The nanobody in this series covered part of a thioesterase from Alphaproteobacteria: a stretch of beta strands carrying a mix of charged, polar and hydrophobic side chains, together with nearby loops. All structures and changes in binding described here were computed, and none was checked by measurement.

Target sequence: MTQNFFEEVQAVRFQHCDPAGIVFYPRYYEMLNLTVERFFERQLGFSFNKLHKQLNVTVPTVRIETDFLDASYLEDRLQFQMTLDRIGKSSLGFQIVCMCEDKLRLRALITLVCIDFDKKKATPWPDVLRTKIDTILAGDAGDHSMPRPDPKIIDDY

Starting nanobody: QLQLVESGGGLVQPGGSLRLSCEASGFTFSVNDMGWYRQAPGKQRELVAYISFLGDTKYADSVKGRFTISRDNAKNTVYLQMNSLRPEDTAIYYCAKINFFYRDPENNYWGKGTPVTVSS

Backbone model:
Amino acid sequence: MTQNFFEEVQAVRFQHCDPAGIVFYPRYYEMLNLTVERFFERQLGFSFNKLHKQLNVTVPTVRIETDFLDASYLEDRLQFQMTLDRIGKSSLGFQIVCMCEDKLRLRALITLVCIDFDKKKATPWPDVLRTKIDTILAGDAGDHSMPRPDPKIIDDY
Amino acid sequence: QLQLVESGGGLVQPGGSLRLSCEASGFTFSVNDMGWYRQAPGKQRELVAYISFLGDTKYADSVKGRFTISRDNAKNTVYLQMNSLRPEDTAIYYCAKINFFYRDPENNYWGKGTPVTVSS
Repeated sequence: MTQNFFEEVQAVRFQHCDPAGIVFYPRYYEMLNLTVERFFERQLGFSFNKLHKQLNVTVPTVRIETDFLDASYLEDRLQFQMTLDRIGKSSLGFQIVCMCEDKLRLRALITLVCIDFDKKKATPWPDVLRTKIDTILAGDAGDHSMPRPDPKIIDDY
Repeated sequence: QLQLVESGGGLVQPGGSLRLSCEASGFTFSVNDMGWYRQAPGKQRELVAYISFLGDTKYADSVKGRFTISRDNAKNTVYLQMNSLRPEDTAIYYCAKINFFYRDPENNYWGKGTPVTVSS
């Protein structure tokens, strides 16, 4: 398969589970957020702390759409695979799928917004981040040569 | 690299049937929504049928009951079974990978299309 994705492997631990050893659904959101944090740190070179301290931005999640497709169990090795879809002026949209032994457990569509830390308002992506994200998206094939409008949900920021 | 390759178009008599296929590559097909669109000369491209990655379907009113969209994730293929064809169904049929977030047709990735002509 030639489609590029970022992968974060996370083991299911006791802290993630209900008494039957099945992942309690809010714990997936902690695992999803860790995947996003690792993407920024490892793929883009900016931990969340560096985003704040060096670029004066934060990247809060403004929407998650999730399909819970199969249960995950204690000690499963969950593969969280993040595929970028598009970048707007102040937003980033991507899919994360959670796979285990080639079976799909969860599929999430996530939108982040780039927020100026001091002003608490949506701001265009800093050039250093936009350039790196554009490079990733160009490698996935598709027309990313022009900025696209942010999704309507971003208009409230 | 992302590719959508349509096949199965051709010339057919009114009342006939065709089955279109679209083979996909370069992306994880099983987690993507797919669609069939068509464009007749001088008209805008219109949605014919949609199928979600979970298998939920939607159809244009003009084709309901005659067309069936389906998918085979093992073969990375989406199908359009077209029955009871009418001259008004004459168009170029396009396979589409539906964008996750922007559902307007301008944001789809398109195949090159396969022509369908319904005439005597």

Residues are numbered sequentially along each chain, not by an antibody scheme. Each candidate was made from the working design, the best nanobody up to that point.

The first candidate carried V31W in CDR1, the first binding loop. The starting nanobody could not be placed reliably on the target, so the contacts of its Val31 were unknown. Recognition of the target was predicted to deteriorate. The bulky tryptophan produced no dependable pose either, leaving no contacts to explain the result.

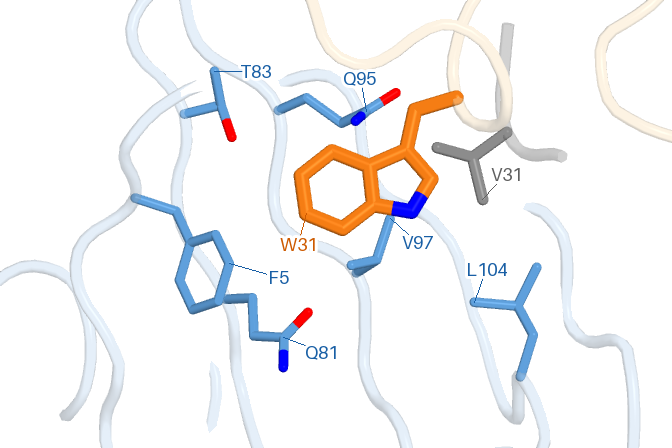
V31W near target Gln95, Val97 and Leu104, with the old side chain gray, the new one orange and target residues blue. Each close-up shows one of several predicted models, with close polar atoms joined by dashes; some don't hold up in repeat predictions, and the text doesn't count them.

Next came F27Y and V31L in CDR1 with Y102F in CDR3, conservative changes to residues with no known partners. The computed call was weaker binding than the working design. The pose stayed uncertain, and no single substitution could be blamed.

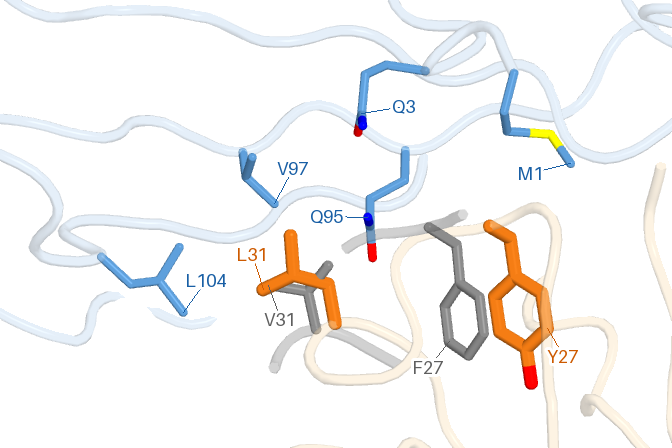
V31L and F27Y, with target Met1, Gln3, Gln95 and Val97.

F100T exchanged an aromatic CDR3 residue, its contacts also unknown, for a small polar one. The binder's modelled hold on the target loosened, with no settled structure to show why.

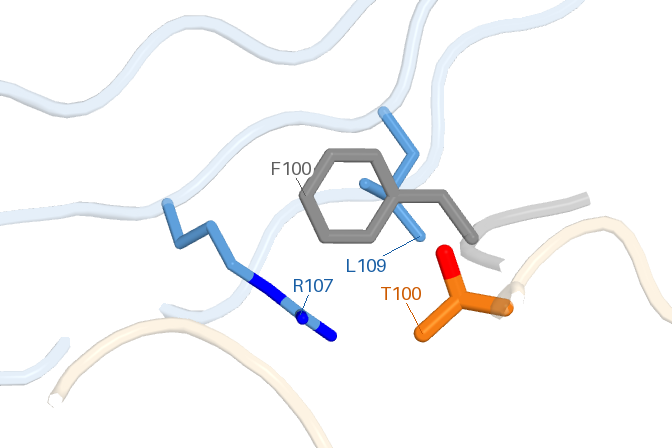
F100T near target Arg107 and Leu109, with the old binder laid onto the new pose.

F27S made a similar exchange in CDR1, where Phe27 had no assignable partner. This sequence was predicted to bind more loosely, and its placement remained unresolved.

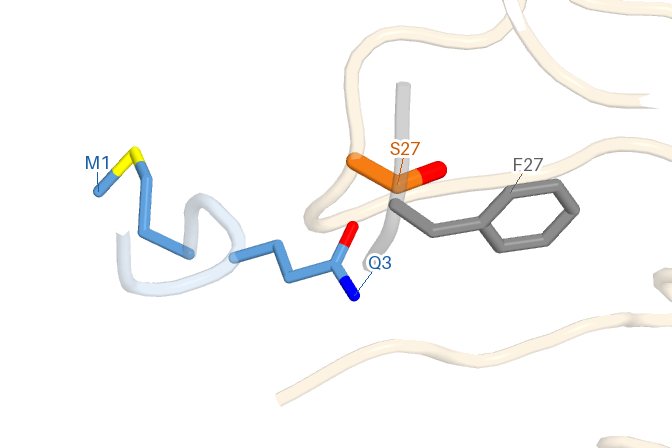
F27S beside target Met1 and Gln3.

Y102I put a branched aliphatic side chain in place of a CDR3 tyrosine of unknown role. Recognition was expected to worsen, again with no trustworthy pose. The starting sequence remained the working design.

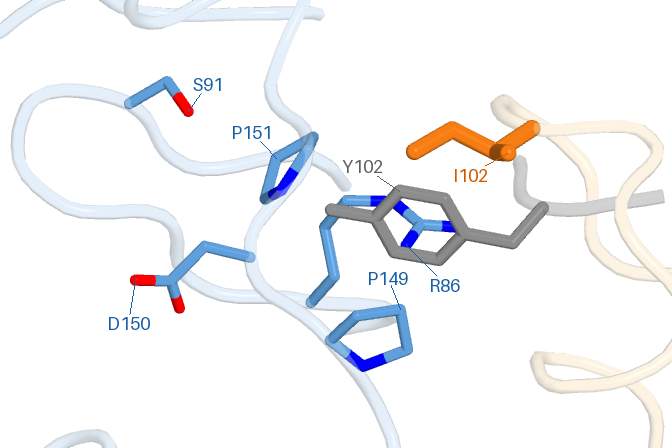
Y102I with target Arg86, Ser91 and Pro149.

F100G, F101R and Y102D replaced three consecutive CDR3 aromatics, none with established contacts. Predicted binding improved, and all three were carried forward. The nanobody now had a definite pose: its Gly100 grazed target Asp85, its Arg101 lay against target Arg63 despite their like charges, and its Asp102 had no steady partner. These contacts hardly explain the gain. A more flexible, polar loop may have suited this charged surface, but the credit belongs to the trio together.

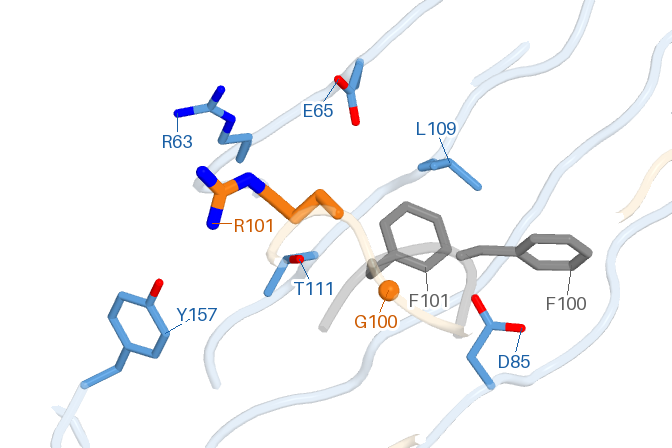
F101R and F100G near target Arg63, Glu65 and Asp85, with the old binder laid onto the new pose.

F53E changed a CDR2 ring that rested against target Asp67, Leu69, Leu104 and Arg107. The predicted hold loosened greatly, and the defined pose was lost. Glutamate probably gave up the packing against the leucines while bringing a negative charge close to Asp67.

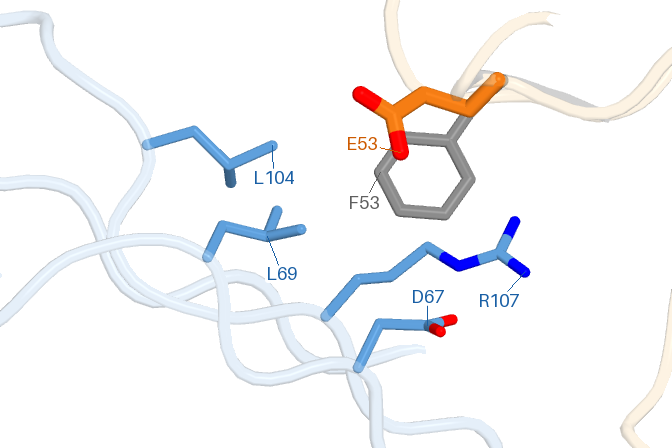
F53E laid onto the earlier pose, with target Asp67, Leu69, Leu104 and Arg107.

N32P altered a CDR1 asparagine that only brushed target Gln95 and Arg107. The sequence was computed to bind far more loosely and could no longer be placed. Proline restricts the backbone and lacks an amide hydrogen, so it may have distorted the loop and displaced its neighbors.

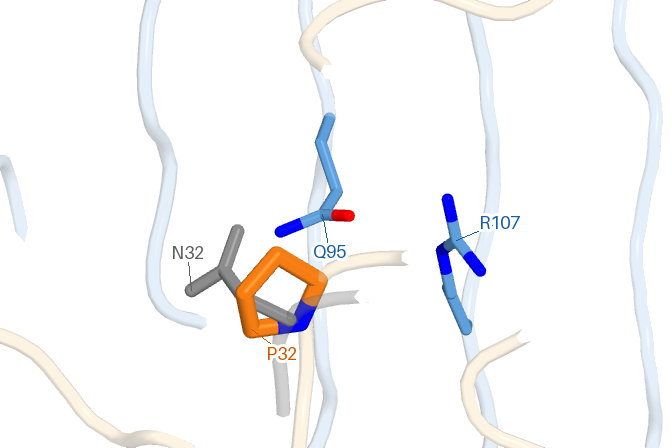
N32P beside target Gln95 and Arg107.

Another candidate combined F27Y, D33R and E106Y. The binder's Phe27 had touched target Gln3, its Asp33 had formed a salt bridge with target Arg107, and its Glu106 had leaned on target Pro149 and Ile154. Predicted recognition deteriorated sharply, with no reliable pose. Turning a salt bridge into a meeting of two arginines is a plausible cause, though D33R was not tried alone.

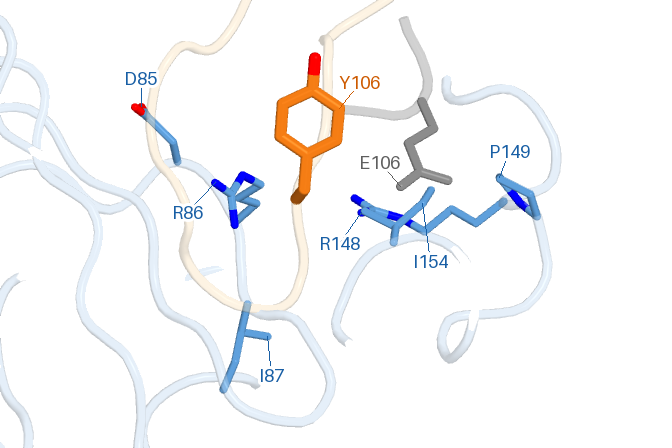
E106Y laid onto the earlier pose, with target Arg148, Pro149 and Ile154.

V31T changed a valine that now sat against target Val97 and Leu104 and made a backbone hydrogen bond to target Arg107. The computed call was improved binding, and this became the working design. Thr31 kept the Val97 and Arg107 contacts, lost Leu104, and added backbone and side-chain hydrogen bonds to target Gln95. Threonine has nearly the shape of valine, so it likely fitted the same space while offering a hydroxyl to the glutamine. Among changes elsewhere, binder Lys97 gained a salt bridge with target Asp85.

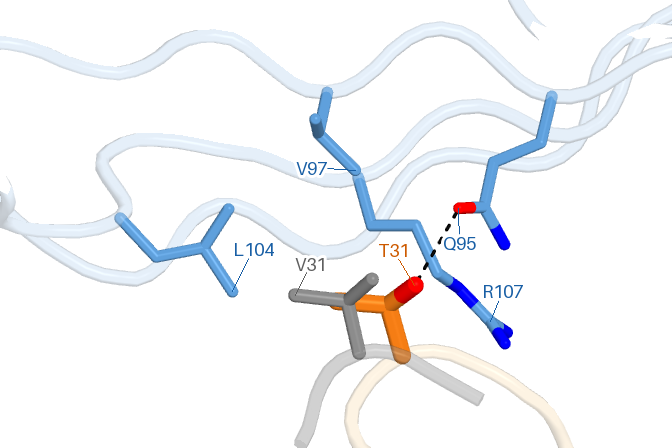
V31T with target Gln95, Val97, Leu104 and Arg107.

F27N, D33I and R101I came together. Binder Phe27 had skimmed target Met1 and Gln3, binder Asp33 had paired with target Arg107, and binder Arg101 had sat near target Arg63. The modelled hold became much looser, and the pose uncertain. Any relief from separating the like charges was apparently outweighed, perhaps by the loss of the Asp33 salt bridge, although the three effects cannot be separated.

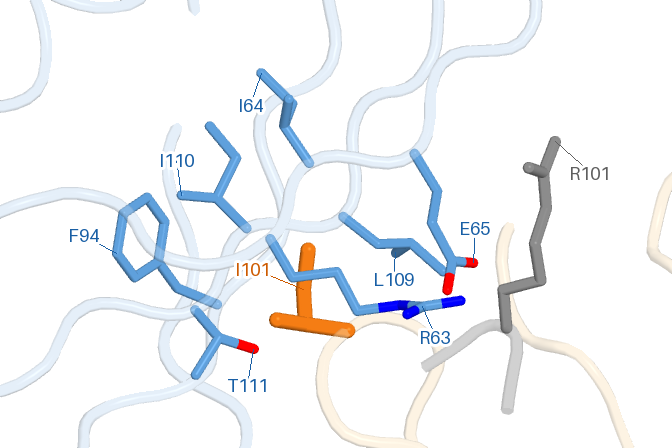
R101I laid onto the earlier pose, with target Arg63, Glu65 and Leu109.

G26V, F53W and Y109H changed one residue in each binding loop. The glycine had lightly touched target Met1 and Gln3, the phenylalanine had covered target Asp67, Leu69 and Arg107, and the tyrosine had rested on target Met146. This sequence was predicted to bind far more loosely and had no clear placement. Added bulk at position 26 or 53 may have interfered, but the cause remained open.

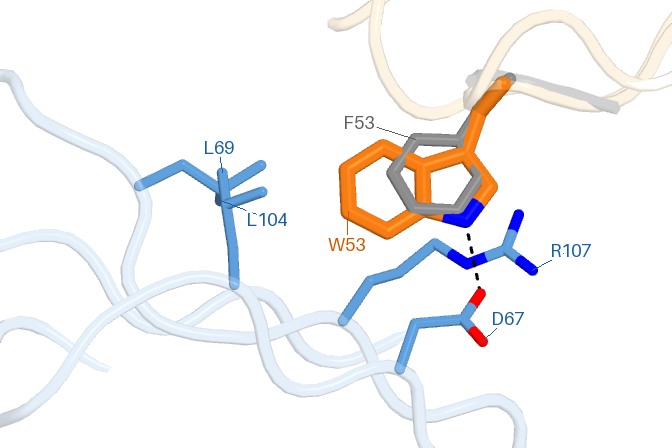
F53W among target Asp67, Leu69, Leu104 and Arg107.

T31E replaced the threonine that hydrogen-bonded to target Gln95 and Arg107 and lay against Val97. Recognition was expected to fall steeply, and no dependable pose emerged. Even with an arginine nearby, glutamate was probably too long and too charged for this partly hydrophobic spot.

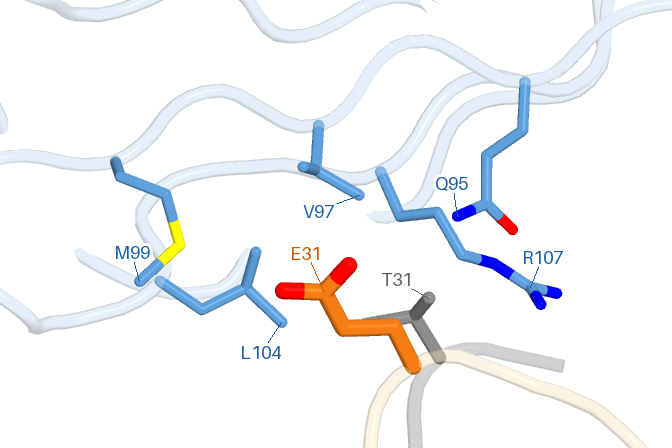
T31E with target Gln95, Val97, Leu104 and Arg107.

N99F changed a CDR3 asparagine whose only partner was target Asp85. Computed binding improved greatly, and the substitution joined the working design. Phe99 still met Asp85 but also reached target Gly93, Phe94 and Leu109. The pose shifted, with binder Glu106 taking over the contact with target Pro149 from binder Arg45 and Trp110. Glycine leaves room on the face of a strand, and the ring likely filled it, covering hydrophobic surface beyond the asparagine's reach.

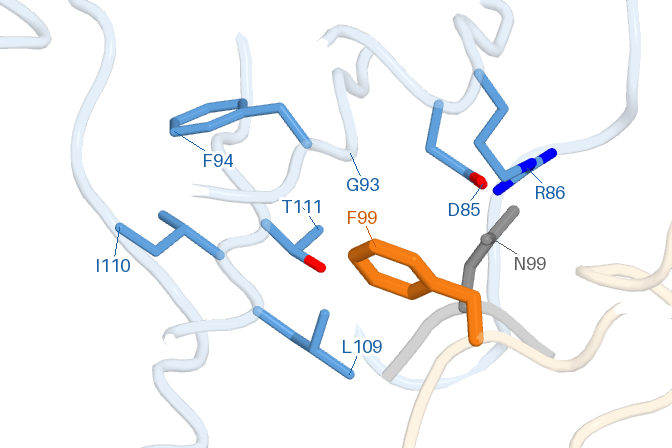
N99F with target Asp85, Gly93, Phe94 and Leu109.

Next door, G100L added a side chain to a glycine in glancing contact with target Glu65 and Leu109. The predicted hold loosened. Leu100 packed against both residues and target Arg63, but the pose moved, and backbone hydrogen bonds were lost from binder Arg101 to target Glu65 and from binder Glu106 to target Arg148. The local packing seems to have cost more elsewhere than it gained.

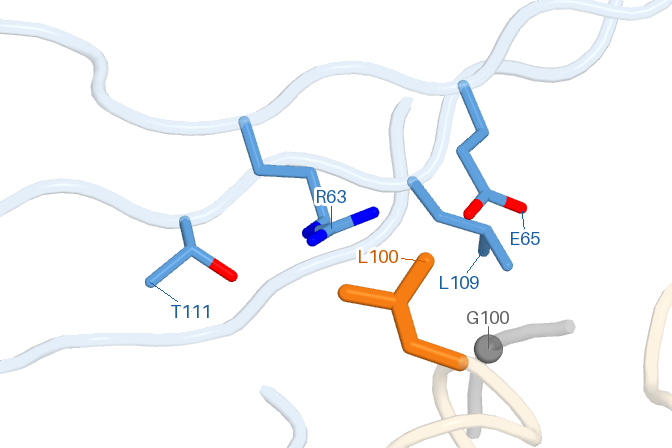
G100L with target Arg63, Glu65 and Leu109.

T31V, R103T and N108Q changed the threonine bonded to target Gln95, an arginine with no lasting contact, and an asparagine with a backbone hydrogen bond to target Arg148. The sequence was predicted to bind more loosely. Binder Val31 retained target Val97 and Arg107 but lost Gln95, binder Thr103 found no partner, and binder Gln108 bonded to target Arg86 instead of Arg148. The result agreed with the earlier advantage of threonine over valine, though the other substitutions may have contributed.

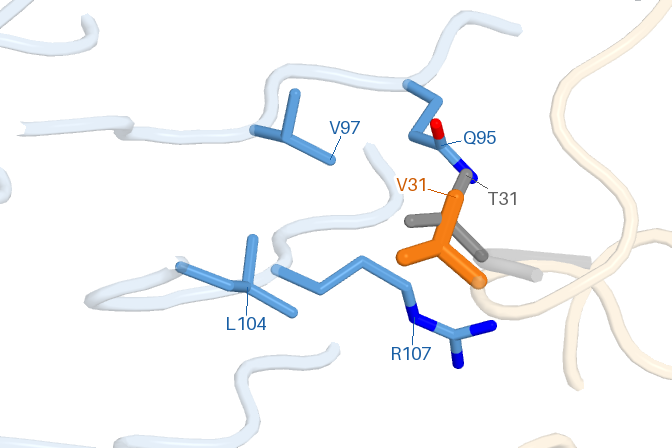
T31V with target Gln95, Val97 and Arg107.

N32E, F53W and N108Q were also combined. Binder Asn32 had grazed target Gln95 and Arg107, binder Phe53 had lain on target Asp67, Leu69 and Arg107, and binder Asn108 had bonded to target Arg148. Predicted recognition deteriorated markedly. The new glutamate hydrogen-bonded to Gln95 but approached the like charge of target Asp85. The tryptophan bonded to Asp67 and traded Leu69 for target Leu104, while the glutamine lost the Arg148 bond. Repulsion, altered packing and the missing bond could each have played a part.

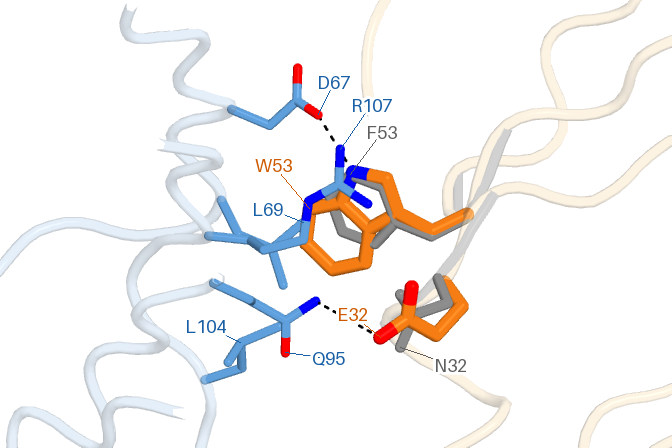
F53W and N32E, with target Asp67, Leu69, Gln95 and Arg107.

The best design overall was the one reached with N99F, carrying V31T, N99F, F100G, F101R and Y102D. It was predicted to bind far better than the start, with a confidently modelled interface.

Final nanobody: QLQLVESGGGLVQPGGSLRLSCEASGFTFSTNDMGWYRQAPGKQRELVAYISFLGDTKYADSVKGRFTISRDNAKNTVYLQMNSLRPEDTAIYYCAKIFGRDRDPENNYWGKGTPVTVSS

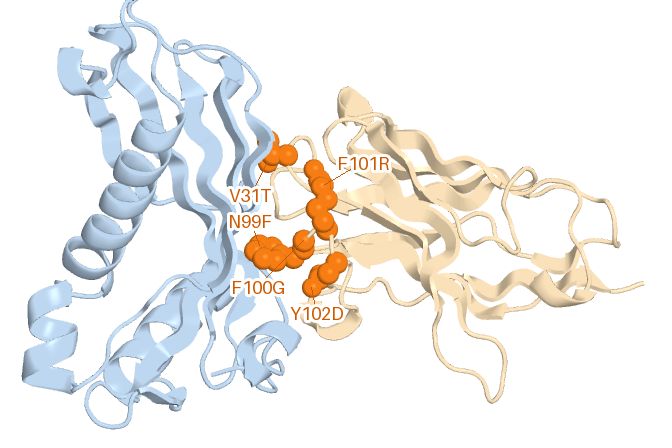
The whole final complex, with the target pale blue, the binder pale orange and side chains that differ from the start as orange spheres.

Against this target, the predictions favored two aromatic anchors on the binder: Phe99 over target Gly93, Phe94 and Leu109, and Phe53 against target Asp67, Leu69 and Arg107. At binder position 31 they favored threonine, compact enough to sit on target Val97 and able to hydrogen-bond to Gln95. At position 100, glycine did better than leucine.

Around these, the favored design matched the target's charges, pairing binder Asp33, Lys97, Arg101 and Asp102 with target Arg107, Asp85, Asp67 and Arg63, respectively, although none of these salt bridges was tested alone. Binder residues 106 to 109 added hydrogen bonds to target Asp85, Arg86 and Arg148.

The predictions argued against glutamate at binder positions 31 and 53, tryptophan at 31 and proline at 32. Less directly, since these came only in combinations, they also argued against replacing Asp33, enlarging Phe53 to tryptophan, or keeping an all-aromatic stretch at positions 100 to 102.